User: I have a nanobody designed against a bacterial RNA methyltransferase, or possibly one domain of it.

Target: MAYDEGLSFRVEEILADTSAFIAKKMFGGIGYLFRGNMTCGVIQNALIVRLSQQDYQTALQKPNTRKFEMTGKEMRGWLLVDPDGTSDDNDLKNWINSALQFSATLPPK

Starting nanobody: QVQLQESGGGLVQAGGSLRLSCAASGSISGFRGMTWYRQAPGKQREWVATMKSDGTTFYASSVEGRFTLSRDNAKNTVYLQMNSLKPEDTAVYYCNLRQRGSSYWGQGTQVTVSS

Here is the predicted structure of the unmutated complex.
């Protein structure tokens, strides 16, 4: 399954400037792990970010966001951001930083 | 600060060719790569192709084998050679240049492929 490798390139460059990470191809895209915890990634043309439950609920009300579902079930805390929400570099950085902030609250694996 | 100018768009019949240019002016120290995107009316922006600073290129499956990236370092320009064009390639084409710490977008160039 193809995914936006231009977006993943941008995400990787931002992560390299701010945090250590491990990239893994999975689930029809690519995921980025911070201290062993899946933090963000790219699925098809969208950014996926893992947020706290509170931030997730707030973020769903923003434009260009939608729920991530697996097998028809909402994966609460996992948010998709469509291309218009990631085209601006500051917006992309803000999404990634929000995901890193949540991931930093998780115990290392 | 970097400014980008796309050029080379236009109207072409299906099966034809165009070469797009993305020319960078200003400081390009810390160049990391350059990406072409395209957007048709009413559709989401679509990734087309990327060239990294080490020369590695990769392409969306919809254009692989038809589109080719190249670079002229002396002119700070990346080219997208588009062959065997199809009406589905009709879009505004944008370049994005990644530097360490930031990226920049061009204004876009229109490509129209008539059937």
């Amino acid at each position: 399954m193809a995914y936006d490798e231009g977006l993943s390139f941008r995400v990787e460059e931002i992560l390299a400037d701010t945090s250590a990470f491990i990239a893994k191809k999975m689930f029809g895209g690519i995921g980025y792990l911070f201290r062993g915890n899946m933090t963000c990634g790219v699925i098809q043309n969208a950014l996926i970010v893992r947020l706290s439950q509170q931030d997730y609920q707030t973020a769903l009300q923003k434009p260009n966001t939608r729920k991530f579902e697996m097998t028809g079930k909402e994966m609460r805390g996992w948010l998709l951001v469509d291309p218009d929400g990631t085209s601006d570099d500051n917006d992309l950085k803000n999404w990634i930083n929000s995901a890193l902030q949540f991931s930093a609250t998780l115990p290392p694996k | 600060q970097v400014q980008l100018q796309e050029s080379g768009g236009g109207l072409v019949q299906a099966g034809g060719s165009l070469r797009l240019s993305c020319a960078a002016s200003g400081s390009i120290s810390g160049f990391r790569g350059m990406t072409w995107y395209r957007q048709a009316p009413g559709k989401q922006r679509e990734w087309v192709a990327t060239m990294k600073s080490d020369g590695t290129t990769f392409y969306a499956s919809s254009v692989e084998g038809r589109f080719t990236l190249s670079r002229d370092n002396a002119k700070n320009t990346v080219y997208l050679q588009m062959n065997s064009l199809k009406p589905e390639d009709t879009a505004v084409y944008y370049c994005n240049l990644r530097q360490r710490g930031s990226s920049y977008w061009g204004q876009g160039t229109q490509v129209t492929v008539s059937s």

How does it sit?

Expert: The structures and outcomes here are all computed, and none is measured. Numbering runs sequentially along each chain, with no antibody scheme.

The nanobody lies against the target's N-terminal helix. Its framework residues Tyr37 and Trp47 meet target Asp4, CDR2 touches target Glu5 and Phe9, and Arg32 in CDR1 pairs with target Glu13. CDR3 reaches that helix and target Asp17, Asp89 and Lys93, while framework Arg45 and Trp105 hydrogen-bond to the target backbone at Pro83 and Ser87.

User: Binder Arg98, in CDR3, rests on target Phe9 and Glu13, forms a salt bridge with Asp89 and lies near Arg10. Evaluate the effect of Arg98 to Ser on affinity.

Expert: Predicted affinity increases greatly, and this becomes the working design. Serine keeps only the Phe9 contact. Removing a bulky positive group beside target Arg10 probably outweighs the lost salt bridge. Neighbours resettle too: binder Thr35 meets target Gly6, and binder Trp47 gains contacts with target Tyr3 and Asn45.

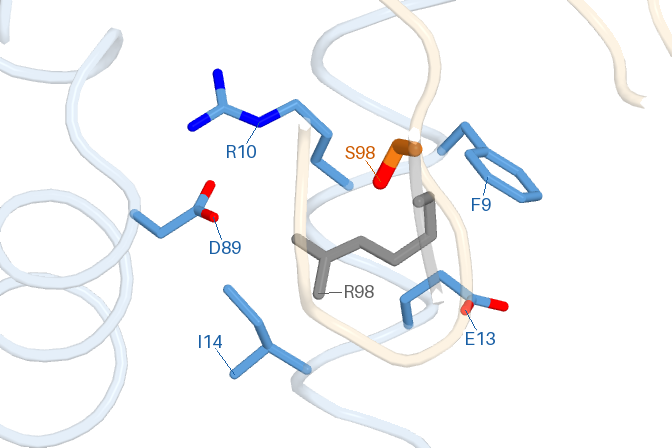
Arg98 to Ser near target Phe9, Arg10 and Asp89, with the old side chain gray, the new one orange and target residues blue. Throughout, dashed lines are the polar contacts of just the one model drawn; only those that persist from model to model count as bonds in the text.

User: Thr50, in CDR2, touches target Glu5 and hydrogen-bonds to the Gly6 backbone. Is Thr50 to His bad news for binding?

Expert: Yes, predicted binding suffers badly, so threonine stays. Histidine trades those contacts for target Phe9, and binder Lys52 loses a salt bridge with target Glu5. The ring is probably too large to sit so close to the helix.

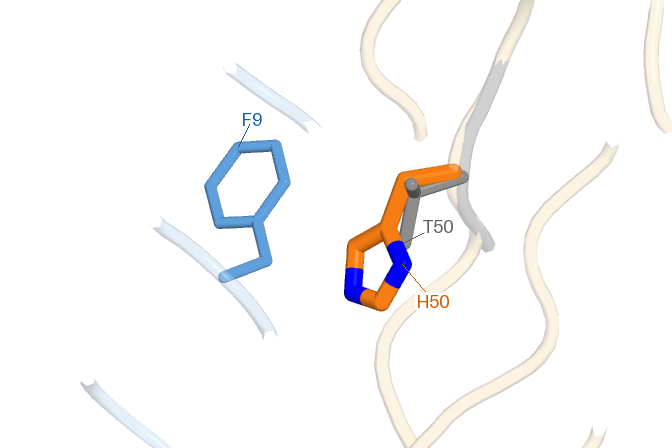
Thr50 to His near target Phe9, with the old binder laid onto the new pose.

User: Phe58, also in CDR2, lies against target Glu5. Relative to the working design, is the Phe58 to Pro variant a tighter or looser binder?

Expert: Tighter in the prediction, so proline is carried forward. It still touches Glu5. Binder Arg32 gains packing on target Phe9 and Glu13, and binder Arg45 pairs with target Asp84, though binder Trp47 loses its bond to target Asn45. Shedding a large hydrophobic ring beside a charged residue may let the interface settle.

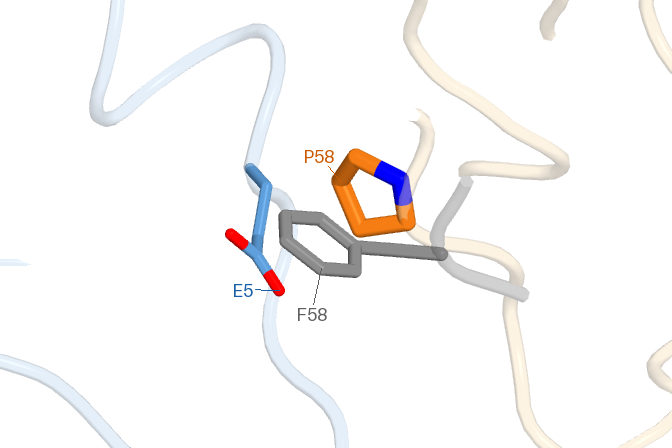
Phe58 to Pro beside target Glu5.

User: Gly101, in CDR3, hydrogen-bonds through its backbone to target Lys93. Does the nanobody bind better with Gly101 to Phe?

Expert: No, predicted binding is about the same, and glycine stays. The ring reaches target Glu13 and Ile14 to no clear benefit. The backbone bond survives and may be what matters here.

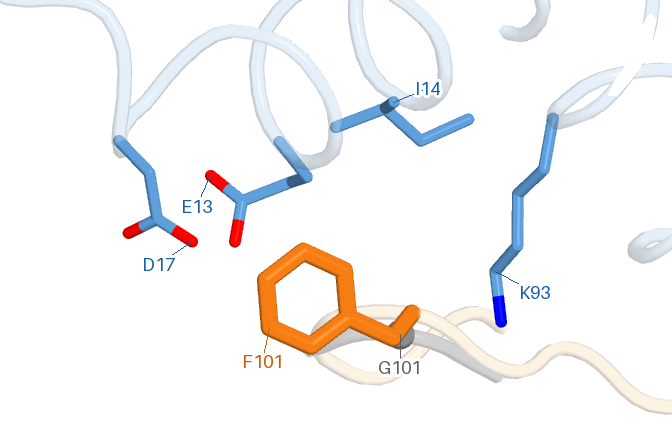
Gly101 to Phe near target Glu13, Ile14 and Lys93.

User: Ser103, in CDR3, hydrogen-bonds to target Asp89 through both backbone and side chain. Comment on whether Ser103 to Glu favours binding.

Expert: It strongly disfavours predicted binding and is dropped. The variant has no reliable placement on the target, so its contacts are unknown. Glutamate is plausibly too long here, and it replaces a hydrogen-bond donor with a charge that would repel Asp89.

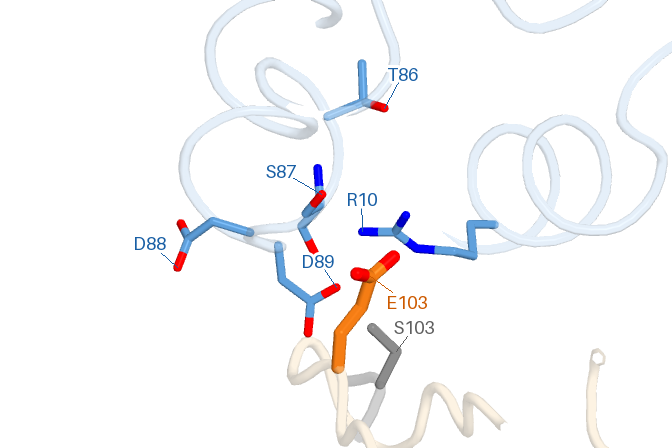
Ser103 to Glu near target Arg10 and Asp89, with the variant laid onto the earlier design's pose.

User: With Pro58 in place, Thr50 touches target Gly6 and bonds to its backbone. Would Thr50 to His now bind better or worse than the working design?

Expert: Far worse, as modelled, and Thr50 remains. This time the binding position is too uncertain to read. Both results suggest that the small hydroxyl-bearing side chain fits where a ring cannot.

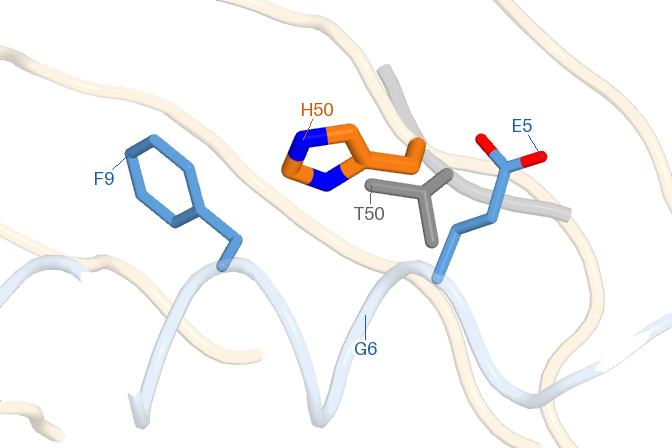
Thr50 to His near target Glu5, Gly6 and Phe9.

User: Arg32, in CDR1, contacts target Phe9 and forms a salt bridge with Glu13. What does Arg32 to Met do to affinity?

Expert: It has no discernible effect on predicted affinity, so arginine stays. Methionine only grazes Phe9 and gives up the salt bridge, while binder Trp47 regains its bond to target Asn45. The charge pair seems dispensable, perhaps because water competes for it.

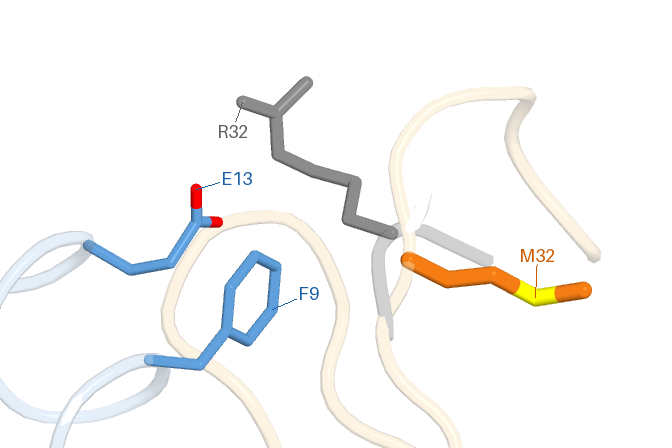
Arg32 to Met near target Phe9 and Glu13.

User: Next door, Gly33 just brushes target Phe9. Is Gly33 to Ala bad news?

Expert: No, good news: predicted binding rises, and alanine joins the working design. Its methyl group settles against Phe9, probably filling a small hydrophobic gap. Binder Trp47 also recovers its bond to target Asn45, while binder Arg32 packs less against target Glu13.

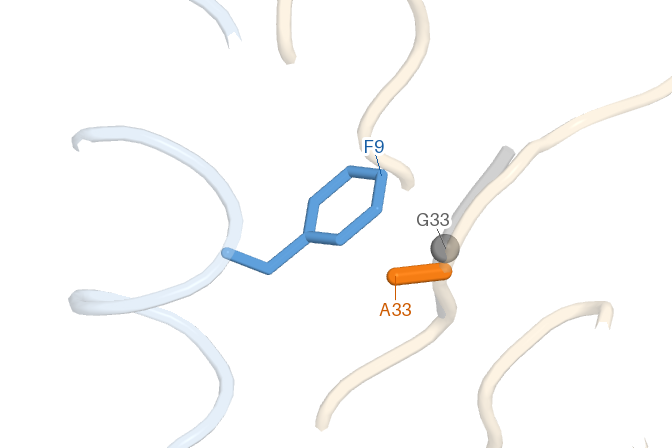
Gly33 to Ala beside target Phe9.

User: Gly101 still has its backbone bond to target Lys93. Is the Gly101 to Met variant tighter or looser?

Expert: Neither; predicted affinity matches the working design, which stands. Methionine keeps the bond and leans on Lys93, but touching a flexible, charged side chain probably adds little.

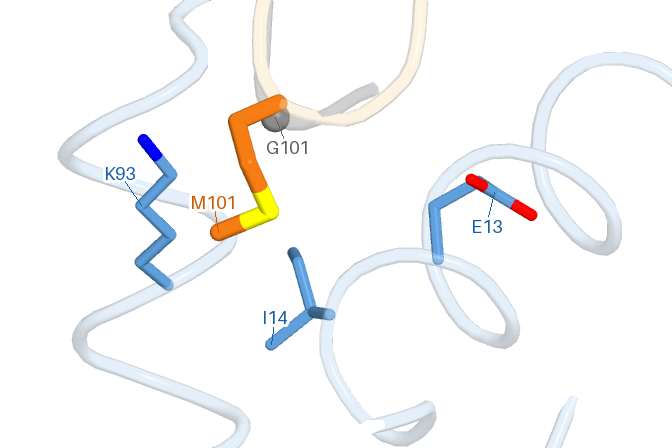
Gly101 to Met near target Glu13, Ile14 and Lys93.

User: Ser103 has its two bonds to target Asp89. Is binding better with Ser103 to Phe?

Expert: No, it is predicted to be much worse, so serine stays. The ring presses on target Arg10, Glu13, Ile14 and Asp89, but both hydrogen bonds vanish. Binder Arg45 also loses its hold on target Pro83 and Asp84, and other framework contacts form nearby. The bulk seems to shift this side of the interface.

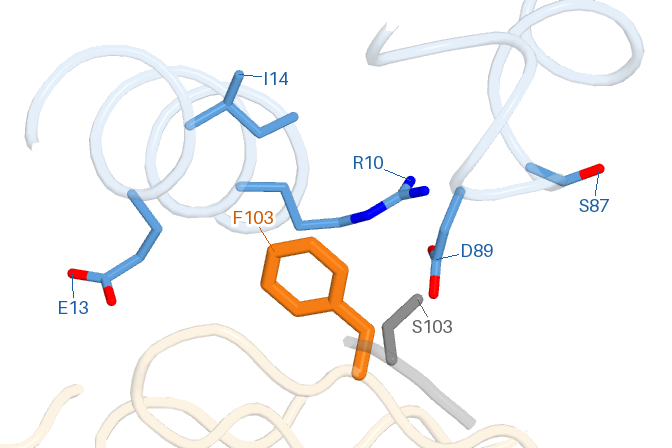
Ser103 to Phe among target Arg10, Glu13, Ile14 and Asp89.

User: Ser102, in CDR3, makes only glancing contact with target Asp89. Does Ser102 to Arg favour or disfavour binding?

Expert: It does neither in the prediction and is not kept. Arginine also just skims Asp89 and forms no salt bridge, so it probably faces the solvent.

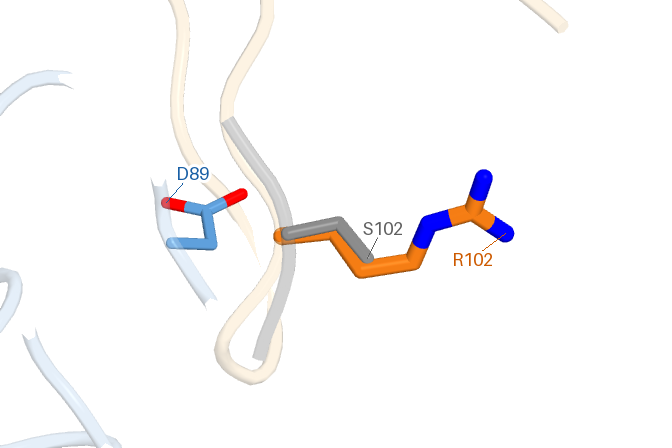
Ser102 to Arg near target Asp89.

User: Pro58 rests on target Glu5. Would the Pro58 to Ile variant bind better or worse?

Expert: Worse, by prediction, so proline stays. Isoleucine touches Glu5 too, and the contacts do not explain the drop. Like phenylalanine, it may be too bulky and hydrophobic for this polar spot.

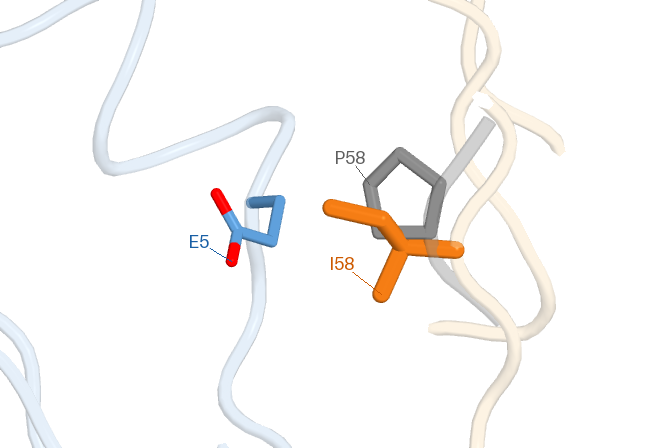
Pro58 to Ile beside target Glu5.

User: Evaluate Ser103 to Val, again at the serine bonded to target Asp89.

Expert: Predicted affinity decreases, and the mutation is dropped. Valine touches target Arg10 and Asp89 but makes neither hydrogen bond, and binder Arg45 loses contact with target Pro83. Even modest hydrophobic bulk seems a poor substitute for the hydroxyl.

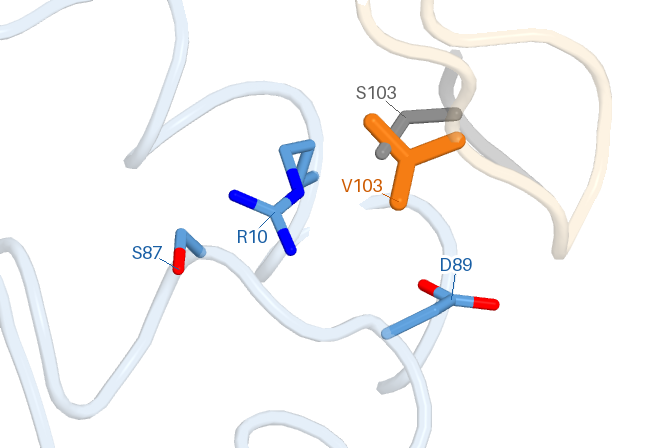
Ser103 to Val near target Arg10, Ser87 and Asp89.

User: Is Ser103 to Gly, at that same link to target Asp89, bad news?

Expert: Yes, predicted binding suffers, so Ser103 remains. Glycine preserves the backbone bond and loses the side-chain one. With no bulk to blame, this suggests that the hydroxyl itself contributes, though added flexibility could also cost something.

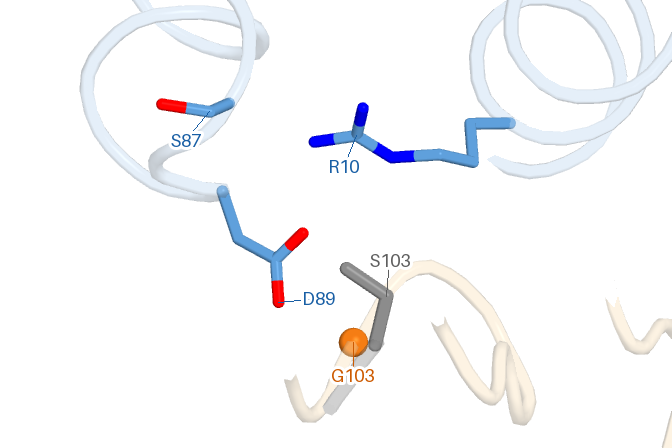
Ser103 to Gly near target Arg10, Ser87 and Asp89.

User: Back at Gly101, bonded to target Lys93, is the Gly101 to Lys variant tighter or looser?

Expert: Neither, as computed, and glycine stays. Lysine adds a salt bridge with target Asp17, and binder Ser103 gains a bond to target Arg10, without a net benefit. All three replacements keep the Lys93 backbone bond, which may explain why the side chain matters so little.

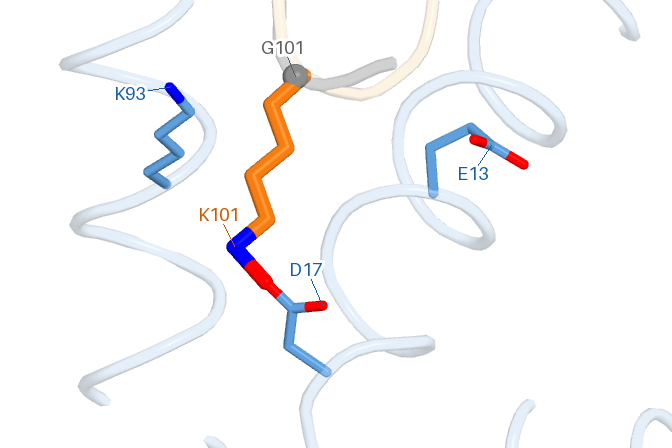
Gly101 to Lys near target Glu13, Asp17 and Lys93.

User: Does the nanobody bind better with Ser103 to Arg, replacing the hydroxyl that bonds to target Asp89?

Expert: No, the prediction is far worse, with no dependable pose, and serine is retained. Arginine could in principle pair with Asp89, but target Arg10 is also near. Since large side chains of either charge or none all fare badly, limited room is the likeliest explanation.

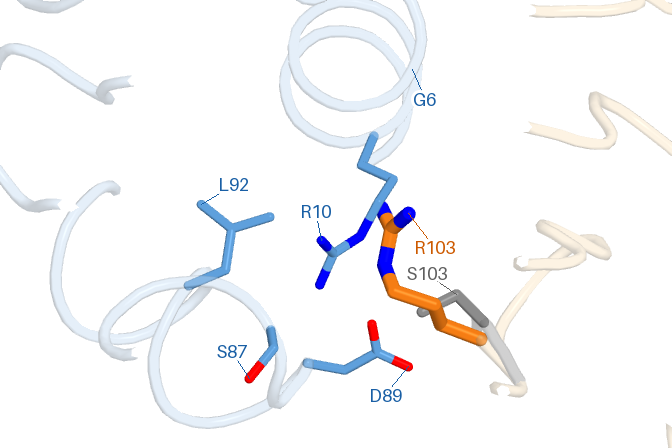
Ser103 to Arg near target Arg10, Ser87 and Asp89, with the variant laid onto the earlier design's pose.

User: Comment on Pro58 to Glu, where proline touches target Glu5.

Expert: It neither favours nor disfavours predicted binding, so proline stays. Glutamate lies against Glu5 despite their like charges. Surrounding water may soften the repulsion.

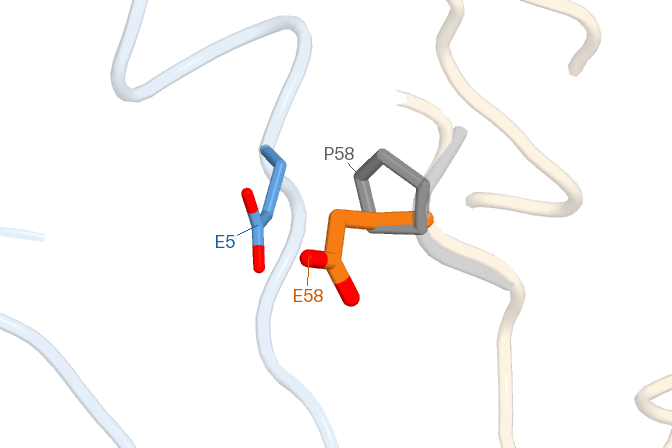
Pro58 to Glu beside target Glu5.

User: At that same contact with target Glu5, would Pro58 to Lys bind better or worse?

Expert: About the same in the prediction, leaving the working design unchanged. Lysine touches Glu5 but comes near the like-charged target Lys25, and binder Lys52 loses its salt bridge with target Glu5. Position 58 seems to tolerate either charge better than hydrophobic bulk.

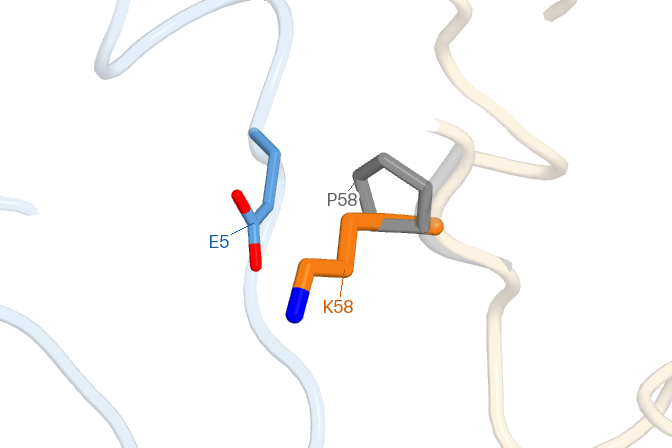
Pro58 to Lys beside target Glu5.

User: Which design is best overall?

Expert: The one carrying Arg98 to Ser, Phe58 to Pro and Gly33 to Ala. It is predicted to bind far better than the start, and its interface is modelled with confidence.

Final nanobody: QVQLQESGGGLVQAGGSLRLSCAASGSISGFRAMTWYRQAPGKQREWVATMKSDGTTPYASSVEGRFTLSRDNAKNTVYLQMNSLKPEDTAVYYCNLSQRGSSYWGQGTQVTVSS

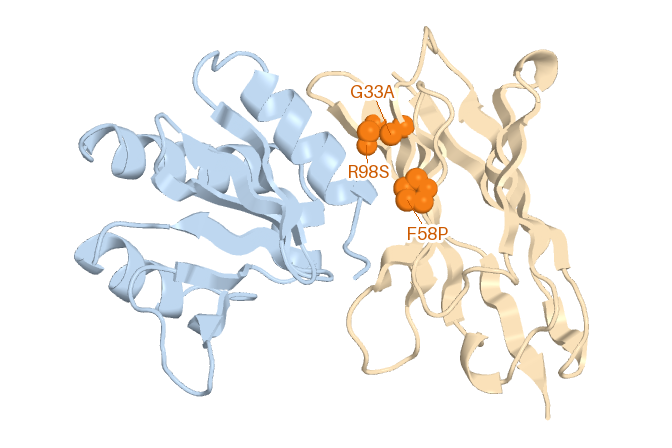
The whole final complex, with the target pale blue, the binder pale orange and side chains that differ from the start as orange spheres.

User: What does this target want from a binder?

Expert: The predictions favour small side chains against its N-terminal helix: binder Ala33 and Ser98 on target Phe9, and binder Thr50 bonding to the backbone of target Gly6. They also favour serine at binder 103, bonded twice to target Asp89, over every replacement tried. Around these, binder Tyr37, Trp47 and Lys52 hold target Tyr3 to Glu5, binder Arg45 and Trp105 hold target Pro83, Asp84 and Ser87, and binder Arg100 pairs with target Asp17, though none of these was mutated.

Binder 58 does best with proline or a flexible charged residue. Positions 32, 101 and 102 tolerate the changes tried, and extra contacts at 101 bring no predicted gain. The predictions argue against arginine at binder 98 beside target Arg10, histidine at 50, bulky hydrophobic residues at 58 and, at 103, losing the hydroxyl or especially adding a large side chain.